Q: The target is the acyl-coenzyme A thioesterase THEM4 from Aquificota bacterium, and the binder is a 90-residue minibinder. How does the starting design sit?
Target: MAEPLPSYRGCFGCGRDNPIGVALRLELDGEKVRALFVPKKVYAGFEGVIHGGIVCTLLDEAMWWAIAAQERKCTVTADMKVQFHRPVITGESYTVEGWVKDHPRSRIYVAVARVLDQEGRVCAQSEARFIVLPEREWKRFLEGLTDPSFFLQEDGK
Starting binder: DRRVGSFESRTRRVIVTRDRRGDYVVTAYDRNGRRIARRPVRPRPSRYSTPERRLYVSDDDSVSLIVEADGRMVVLLLEPNGRLRIFRLR

Modelled complex:
């Protein structure tokens, strides 16, 4: 059963208060985060084709939230490798999804993401490393989150 | 002071009160009943603070209180050991 994820109110990727933002509406479904996405014309690099940097924004957002949803941790992107296979076309519908791949060190997560067209073909894919922020830095992030209680951990022990 | 919200579990108790000046005060206790925080919190200018979702922060930035239009409250508490605790109050 898919569960809606919160958003940063002014974030370019998921925020609804950002007038030029992508406004991804990510949901958690099992181990994956997923969103439907219809690119706006203003994201075009070439006429009708979304800028590759916007595709990177989709991938990064999905990977970040995959870690947040599975691990309840705030991270920053340390690196990101992206492969582009098919153009992403304004006005057409896509699925963005991401999941945690690996946790090689206590403060490092590896996540993956992809953008799929309506036929399930991979338009772009990424793998990235994320570094866990010190918890003192999480507070300012949570102040801007639509539902800070999403990061609740069990504290009844 | 008048209590306006609380959280209780086996390990933490958190109480939000309003003092006579109308300021919120956040008080937290550990599992042994020892007070681990008592902080007045005041409005912080922020693009994330709106009439529907108001943000209050302690002077030392260790406590944040978020108050929703429907009265729901969330406390963010940065404990001295560096752990961040999150409480959804009743």
């Amino acid at each position: 059963m898919a569960e809606p994820l919160p958003s940063y109110r002014g974030c370019f990727g998921c925020g609804r208060d950002n007038p030029i933002g992508v406004a991804l509406r990510l949901e958690l479904d099992g181990e994956k985060v997923r969103a439907l996405f219809v690119p706006k014309k203003v994201y075009a690099g070439f006429e009708g084709v979304i800028h590759g940097g916007i595709v990177c924004t989709l991938l990064d957002e999905a990977m970040w939230w995959a870690i947040a949803a599975q691990e309840r941790k705030c991270t920053v992107t340390a690196d990101m490798k992206v492969q582009f296979h098919r153009p992403v076309i304004t006005g057409e519908s896509y699925t963005v999804e991401g999941w945690v791949k690996d946790h090689p060190r206590s403060r490092i997560y590896v996540a993956v993401a992809r953008v799929l067209d309506q036929e399930g073909r991979v338009c772009a894919q990424s793998e990235a490393r994320f570094i866990v922020l010190p918890e003192r830095e999480w507070k300012r992030f949570l102040e801007g989150l639509t539902d800070p209680s999403f990061f609740l951990q069990e504290d009844g022990k | 002071d008048r209590r306006v919200g609380s959280f209780e579990s086996r390990t933490r108790r958190v109480i939000v009160t309003r003092d006579r000046r109308g300021d919120y005060v956040v008080t937290a206790y550990d599992r042994n009943g020892r007070r681990i925080a008592r902080r007045p919190v005041r409005p912080r200018p922020s693009r994330y603070s709106t009439p529907e979702r108001r943000l209050y922060v302690s002077d030392d930035d260790s406590v944040s209180l978020i108050v929703e239009a429907d009265g729901r409250m969330v406390v963010l508490l940065l404990e001295p050991n560096g752990r961040l605790r999150i409480f959804r109050l009743r």

A: Every pose and every binding outcome discussed here is computed, not measured in a laboratory. The binder lays strands 5 to 8 and nearby loops over target helix residues 135 to 144 and the loops around Tyr8 to Gly10 and Leu145 to Asp155. Its Leu76, Leu78, Leu84 and Ile86 supply greasy contacts, while Asp61 pairs with the target's Lys139 and Arg83 with its Glu135. This design is the first reference.

Q: Trial 1 is R53Q + E68L + E79D. On strand 5, Arg53 lies near the target's Arg9, also positive, and its side chain hydrogen-bonds to the backbone of Glu143 and Leu145. Glu68, on strand 6, just reaches Thr146; Glu79, on strand 7, has no steady contact. What happens?

A: The trio is predicted to boost binding and becomes the reference. Gln53 still lies on Arg9, now hydrogen-bonding to it and to the backbone of Leu145, and Leu68 rests on Pro148. Removing a positive charge beside Arg9 probably helps, though the edits are not separated.

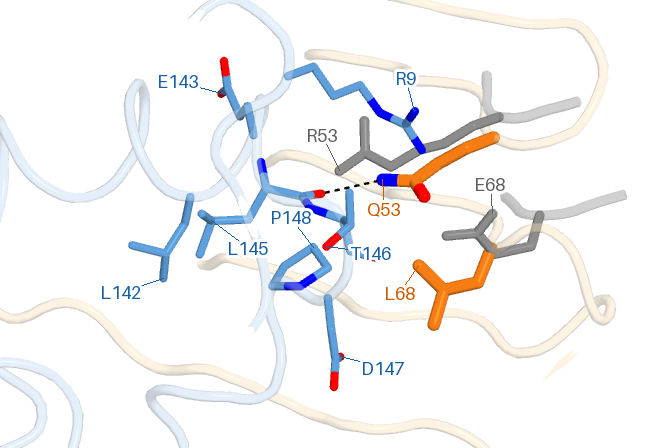
Close-up of R53Q and E68L, with old side chains gray, new ones orange and target residues blue, including Arg9, Leu145 and Pro148. Each close-up shows one of several predicted models, with close polar atoms joined by dashes; the text counts only contacts that most of the models share.

Q: Trial 2 is L78Y + I86S. Leu78, on strand 7, covers the target's Arg136; Ile86, on strand 8, nestles among Leu142, Phe151 and Leu152. What is the effect?

A: The modelled interaction gets weaker, so the reference stays. Tyr78 gains a hydrogen bond to the backbone of Arg136 and touches Lys139, but Ser86 reaches only Ser149 and Leu152. Small, polar serine probably fills the greasy pocket poorly.

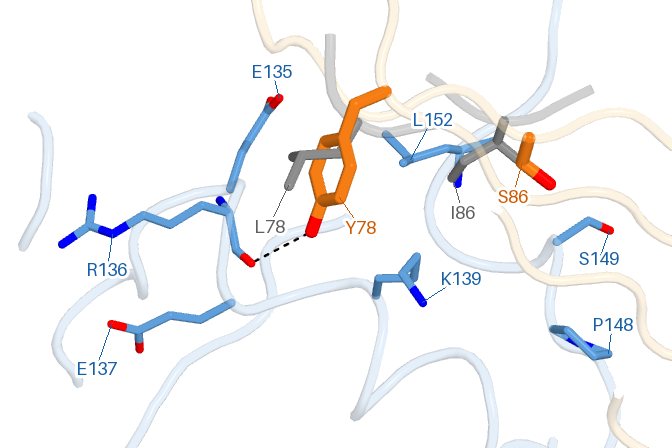
Close-up of L78Y and I86S near the target's Arg136, Lys139, Ser149 and Leu152.

Q: Trial 3 is I66Q + L76R. Ile66, on strand 6, sits against the target's Pro148, and Leu76, on strand 7, against Lys139 and Leu142. How does the pair fare?

A: Computed binding goes down sharply, and the reference is kept. The model finds no dependable pose, so new contacts cannot be read. Arg76 would put a positive charge near Lys139, a plausible cost.

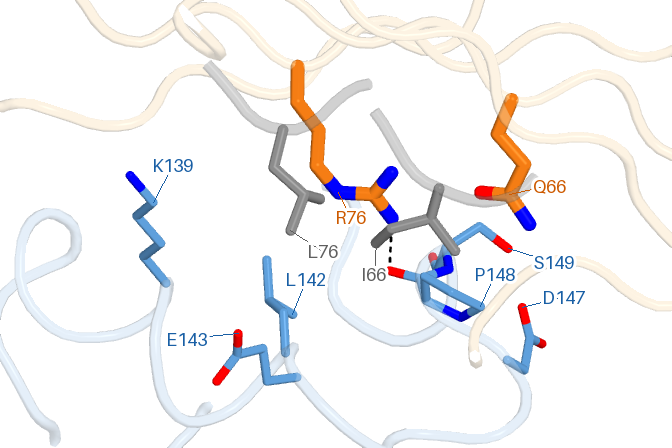
Close-up of I66Q and L76R near the target's Lys139, Leu142 and Pro148.

Q: Trial 4 is L68I + L78Y + L84D. Leu68 touches the target's Pro148 and Leu78 its Arg136. Leu84, on strand 8, covers Trp138 and Lys139, while its backbone hydrogen-bonds to Glu135. Does the set help?

A: No: it is predicted to diminish binding greatly, again without a trustworthy pose. The reference holds. Asp84 would set a negative charge near Glu135 and beside Trp138, which likely hurts.

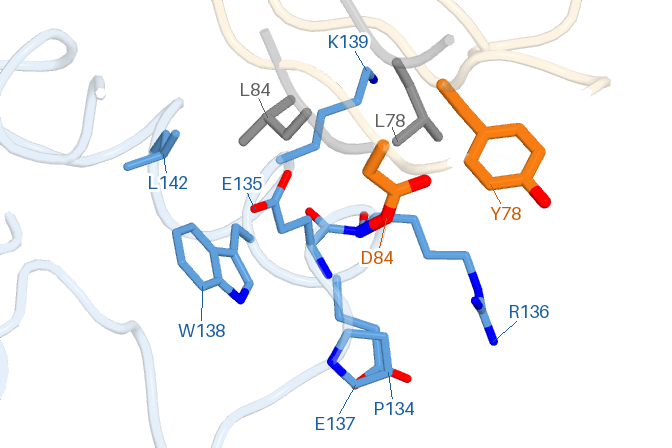
Close-up of L78Y and L84D near the target's Glu135, Arg136, Trp138 and Lys139.

Q: Trial 5 is F7S + L76H + L84T. Phe7, on strand 1, leans on the target's Asp155 and Gly156; Leu76 and Leu84 keep the contacts already described. What follows?

A: The modelled interaction gets much weaker, and the reference stands. Ser7 touches nothing steadily. His76 keeps Lys139 and Leu142 and adds a hydrogen bond to the backbone of Pro148. Thr84 hydrogen-bonds to the backbone of Glu135 but loses Trp138, perhaps because it is smaller and more polar than leucine.

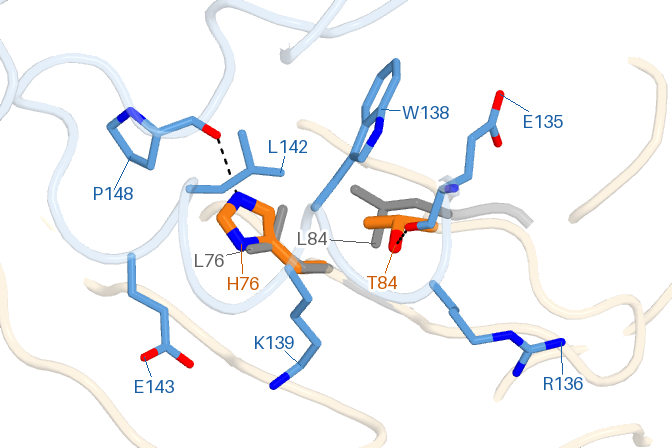
Close-up of L76H and L84T near the target's Glu135, Trp138, Lys139, Leu142 and Pro148.

Q: Trial 6 is F7Y + S49N. Phe7 rests on the target's Asp155 and Gly156, and loop residue Ser49 has no steady contact. What changes?

A: Computed binding goes up, so both edits carry forward. Yet neither Tyr7 nor Asn49 holds a steady target contact. Elsewhere, the backbone of Tyr48 gains a hydrogen bond to Arg9 and Leu78 reaches Lys139, while Gln53 loses its hydrogen bond to Arg9. The contacts do not clearly explain the gain.

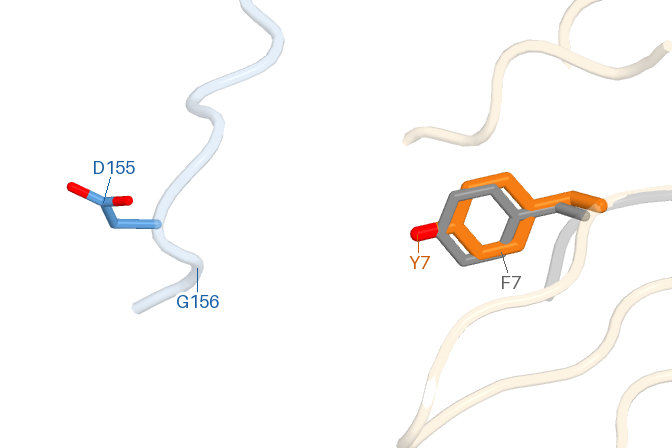
Close-up of F7Y beside the target's Asp155 and Gly156.

Q: Trial 7 is R44K + R47V, both in a loop. In the current reference Arg44 has no steady contact, and Arg47 only grazes the target's Gly10. What is the result?

A: This pair is predicted to boost binding and joins the reference. Lys44 forms a salt bridge with Glu143, while Val47 touches nothing steadily. Val74, on strand 7, now meets Pro148 and Ser149. The new ion pair is a likely contributor, but R47V is not tested apart.

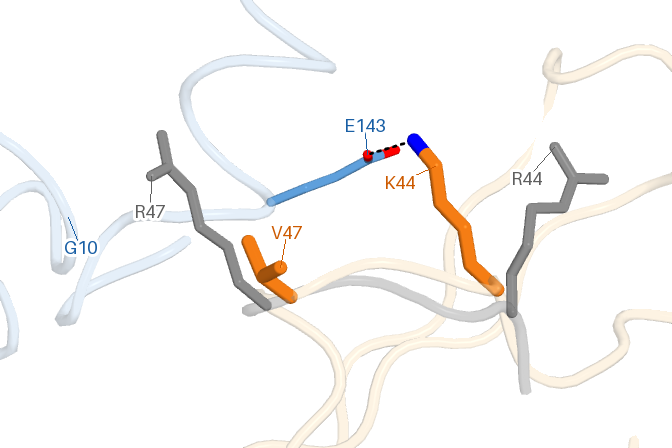
Close-up of R44K and R47V near the target's Gly10 and Glu143.

Q: Trial 8 is Q53M + I86S. Gln53 lies on the target's Arg9 and hydrogen-bonds to the backbone of Leu145; Ile86 touches Leu142, Ser149, Phe151 and Leu152. How does it turn out?

A: Computed binding drops steeply; the reference is unchanged. Met53 covers Arg9 and Pro148 without the hydrogen bond, and Ser86 keeps only Ser149 and Leu152. Lost greasy contact at 86 is one probable cause.

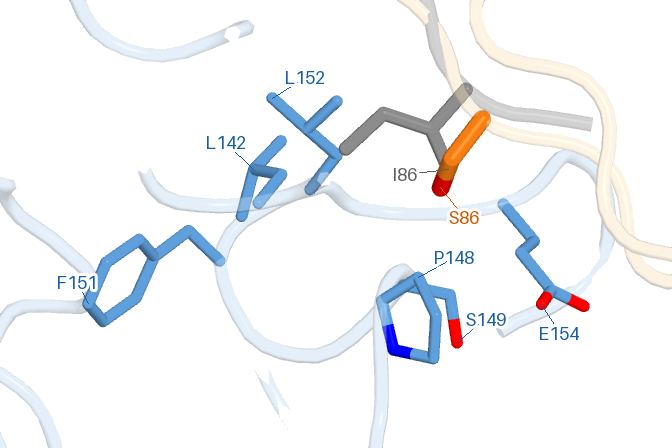
Close-up of I86S near the target's Leu142, Ser149, Phe151 and Leu152.

Q: Trial 9 is Y7L + L84F. Tyr7 makes only marginal contact with the target's Asp155. Leu84 covers Glu135, Trp138 and Lys139, with its backbone hydrogen bond to Glu135. Is the larger ring useful?

A: Not here: the modelled interaction becomes far weaker, leaving the reference in place. Leu7 has no steady contact. Phe84 keeps every contact of Leu84 and adds Leu142, so its own contacts do not explain the fall. Elsewhere, Leu68 and Val74 lose Pro148.

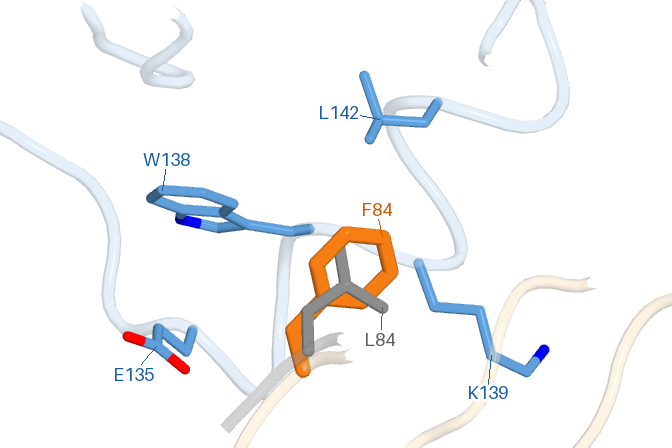
Close-up of L84F near the target's Glu135, Trp138, Lys139 and Leu142.

Q: Trial 10 is R83S + L84R, neighbors on strand 8. Arg83 forms a salt bridge with the target's Glu135, and Leu84 covers Glu135, Trp138 and Lys139. What comes of it?

A: The pair is predicted to diminish binding severely, and the reference remains. No reliable pose emerges. Ser83 has no charge to pair with Glu135, which probably matters, though Arg84 could be just as costly.

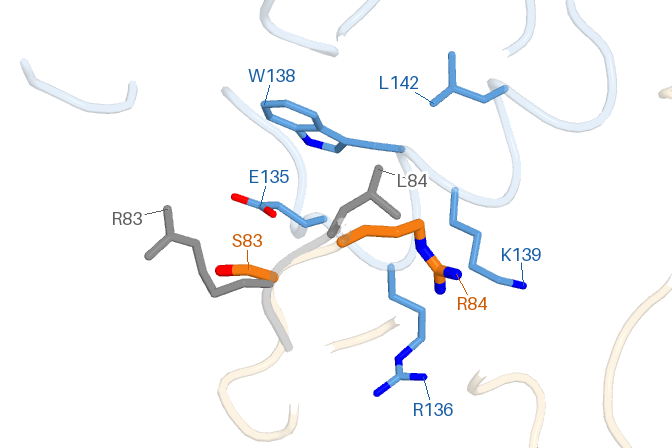
Close-up of R83S and L84R, laid onto the earlier design's pose, near the target's Glu135, Trp138 and Lys139.

Q: Trial 11 is Y48D + Q53F + L78I. Loop residue Tyr48 covers the target's Tyr8, Arg9, Gly10 and Gly144, and its backbone hydrogen-bonds to Arg9. Gln53 touches Arg9 and the Leu145 backbone; Leu78 touches Arg136 and Lys139. What now?

A: Computed binding goes down by a wide margin, so nothing carries forward. Asp48 loses all steady contact. Phe53 keeps Arg9 but not the hydrogen bond, and Ile78 matches Leu78's contacts. Losing the broad tyrosine ring at 48 likely contributes.

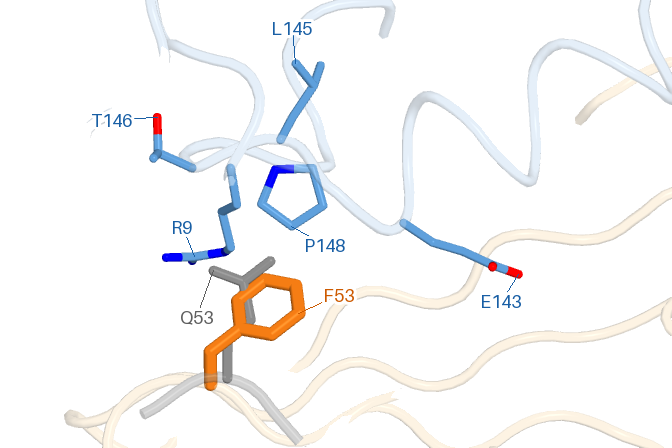
Close-up of Q53F near the target's Arg9, Glu143, Leu145 and Pro148.

Q: Trial 12 is Y48R + L78F. Tyr48 and Leu78 start from the same contacts as in the previous trial. Does arginine suit the loop?

A: The modelled interaction gets much weaker, and the reference stays. Arg48 keeps only the backbone hydrogen bond to Arg9, while Phe78 still covers Arg136 and Lys139. A second positive charge near Arg9 is probably unwelcome.

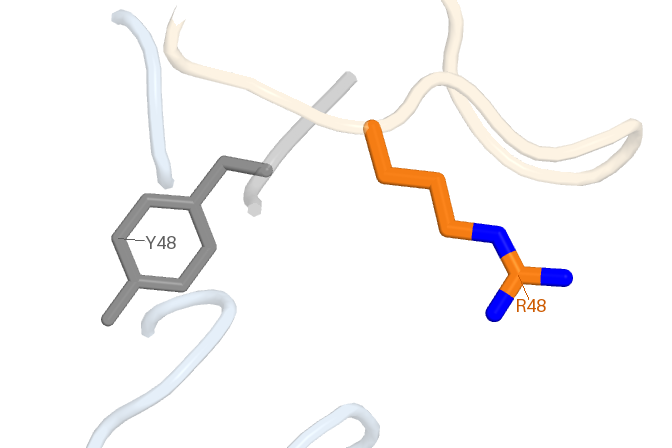
Close-up of Y48R, with the old binder laid onto the new pose and no target residue close enough to be drawn.

Q: Trial 13 is Q53Y + R83S. Gln53 touches the target's Arg9 and the Leu145 backbone; Arg83 pairs with Glu135. What is the outcome?

A: It is predicted to diminish binding strongly; the reference is retained. Tyr53 covers Arg9 and hydrogen-bonds to the backbone of Glu143 and Leu145, yet Tyr48 loses Tyr8, Arg9 and Gly10. Ser83 only skims Glu135, and the lost ion pair is a likely cost.

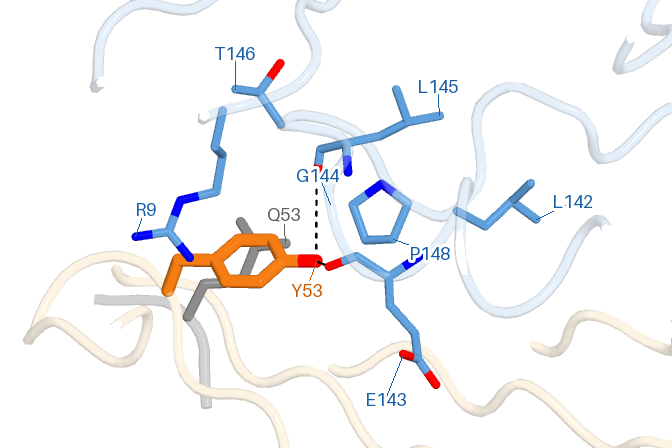
Close-up of Q53Y near the target's Arg9, Glu143, Leu145 and Pro148.

Q: Trial 14 is L55A + S62D. Leu55, on strand 5, leans on the target's Glu143, and loop residue Ser62 is only marginally near Lys139. Does the added charge pay?

A: Computed binding goes down, though not drastically, and the reference holds. Asp62 forms a salt bridge with Arg136, but Ala55 hardly reaches Glu143. The smaller side chain may cost more than the ion pair returns.

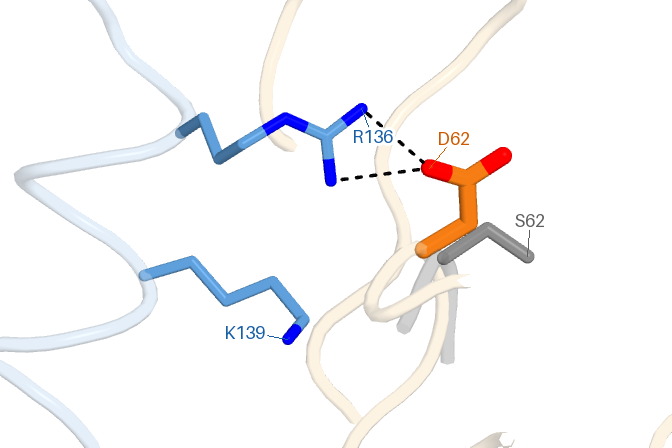
Close-up of S62D near the target's Arg136 and Lys139.

Q: Trial 15 is S64I + V74P. Ser64, on strand 6, hydrogen-bonds to the target's Lys139 and Glu143; Val74 touches Pro148 and Ser149. What happens?

A: The modelled interaction weakens greatly, with no dependable pose, and the reference is kept. The side chain of Ile64 cannot hydrogen-bond to that charged pair, a probable part of the loss.

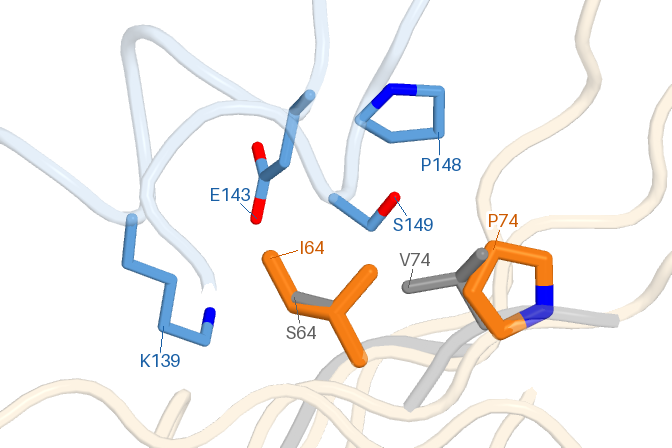
Close-up of S64I and V74P, laid onto the earlier design's pose, near the target's Lys139, Glu143, Pro148 and Ser149.

Q: Trial 16 is K44Y + L78H + L84I. Lys44 pairs with the target's Glu143, Leu78 covers Arg136 and Lys139, and Leu84 covers Glu135, Trp138 and Lys139. How does this set do?

A: It is predicted to diminish binding heavily, and the reference survives. The pose is too uncertain to read. Tyr44 lacks the positive charge that pairs with Glu143, one likely reason among three edits.

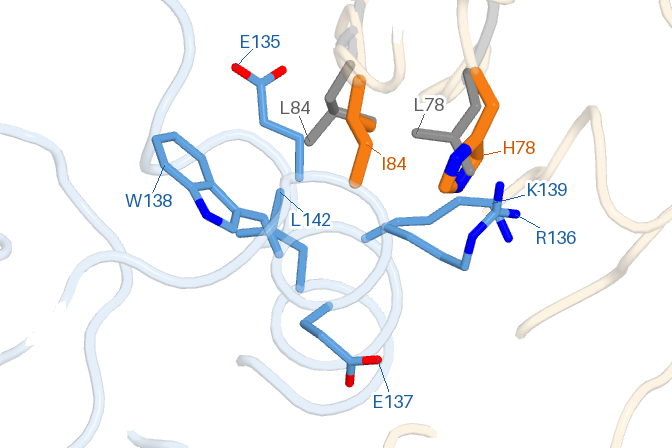
Close-up of L78H and L84I, laid onto the earlier design's pose, near the target's Glu135, Arg136, Trp138 and Lys139.

Q: Trial 17 is L68Q + L78A. Leu68 rests on the target's Pro148, and Leu78 on Arg136 and Lys139. What do these do?

A: Computed binding falls far, so the reference stays. Gln68 just brushes Thr146 and Pro148, and Ala78 just brushes Lys139. Less greasy surface at both places fits the loss.

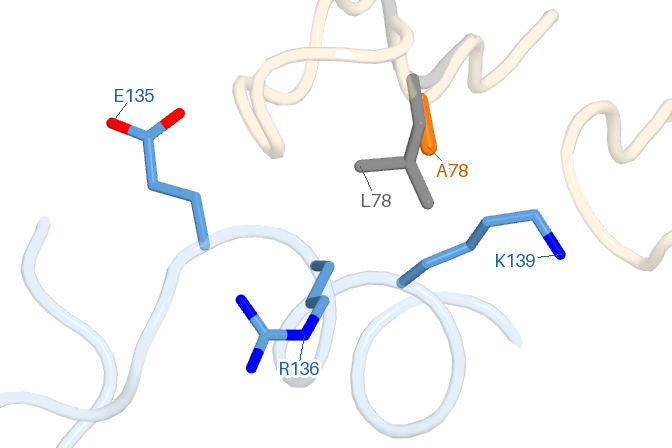
Close-up of L78A near the target's Glu135, Arg136 and Lys139.

Q: Trial 18 is V57G + L68F + V74I. Val57, on strand 5, is marginally near the target's Glu143; Leu68 touches Pro148, and Val74 touches Pro148 and Ser149. What is the result?

A: The modelled interaction gets far weaker, and the edits are dropped. Gly57 touches nothing steadily, while Phe68 and Ile74 keep their predecessors' contacts. Tyr48 loses its backbone hydrogen bond to Arg9, but the contacts leave the size of the drop unexplained.

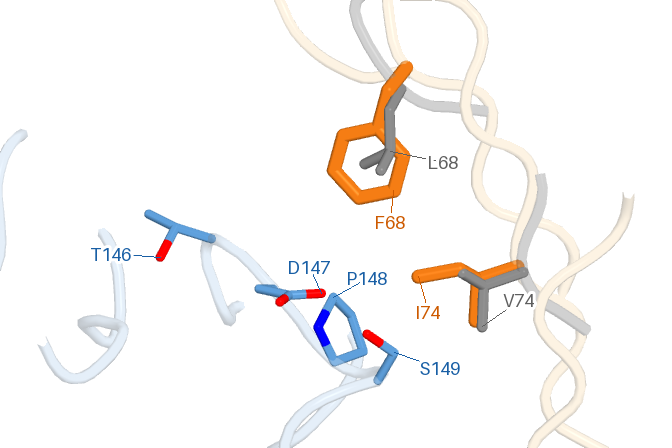
Close-up of L68F and V74I near the target's Thr146, Pro148 and Ser149.

Q: Which design is best overall?

A: The one from trial 7, carrying R53Q, E68L, E79D, F7Y, S49N, R44K and R47V. Its computed binding is far stronger than the starting design's.
Final binder: DRRVGSYESRTRRVIVTRDRRGDYVVTAYDRNGRRIARRPVRPKPSVYNTPEQRLYVSDDDSVSLIVLADGRMVVLLLDPNGRLRIFRLR

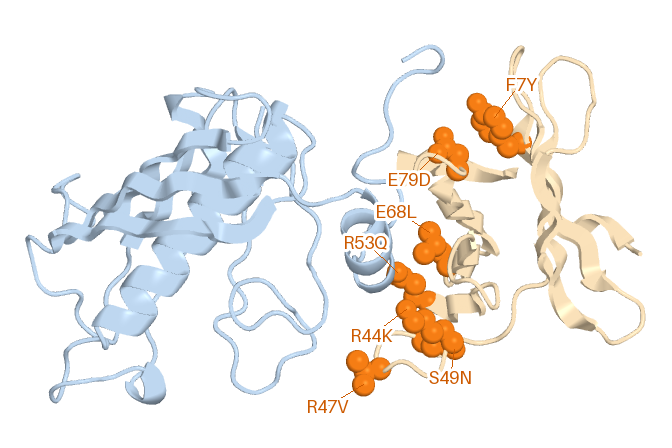
The whole final complex, target pale blue and binder pale orange, with side chains that differ from the start as orange spheres.

Q: What does this target want from a binder?

A: The predictions favor a greasy core with well-placed polar contacts around it. Leucine is favored at 76, 78 and 84, and isoleucine at 86, against the target's helix and the loop near Phe151. Every replacement tried there loses, though always in company, and some keep their contacts. Against Pro148, the predictions favor Ile66, Leu68 and Val74; even the similar-sized or larger greasy swaps at 68 and 74 come with losses.

At the rim, they favor Lys44 facing Glu143, Arg83 facing Glu135, and Ser64 near Lys139 and Glu143. Near Arg9, they favor Tyr48 and an uncharged, polar Gln53; methionine, phenylalanine and tyrosine at 53 all appear in losing sets. Position 7 is less clear: tyrosine arrives with a gain that its contacts do not explain.

What to avoid, on these predictions, is extra positive charge beside Arg9 or Lys139, polar or shrunken side chains in the greasy core, and loss of the ion pair at 83. Because edits came in groups, each lesson about a single position remains an inference.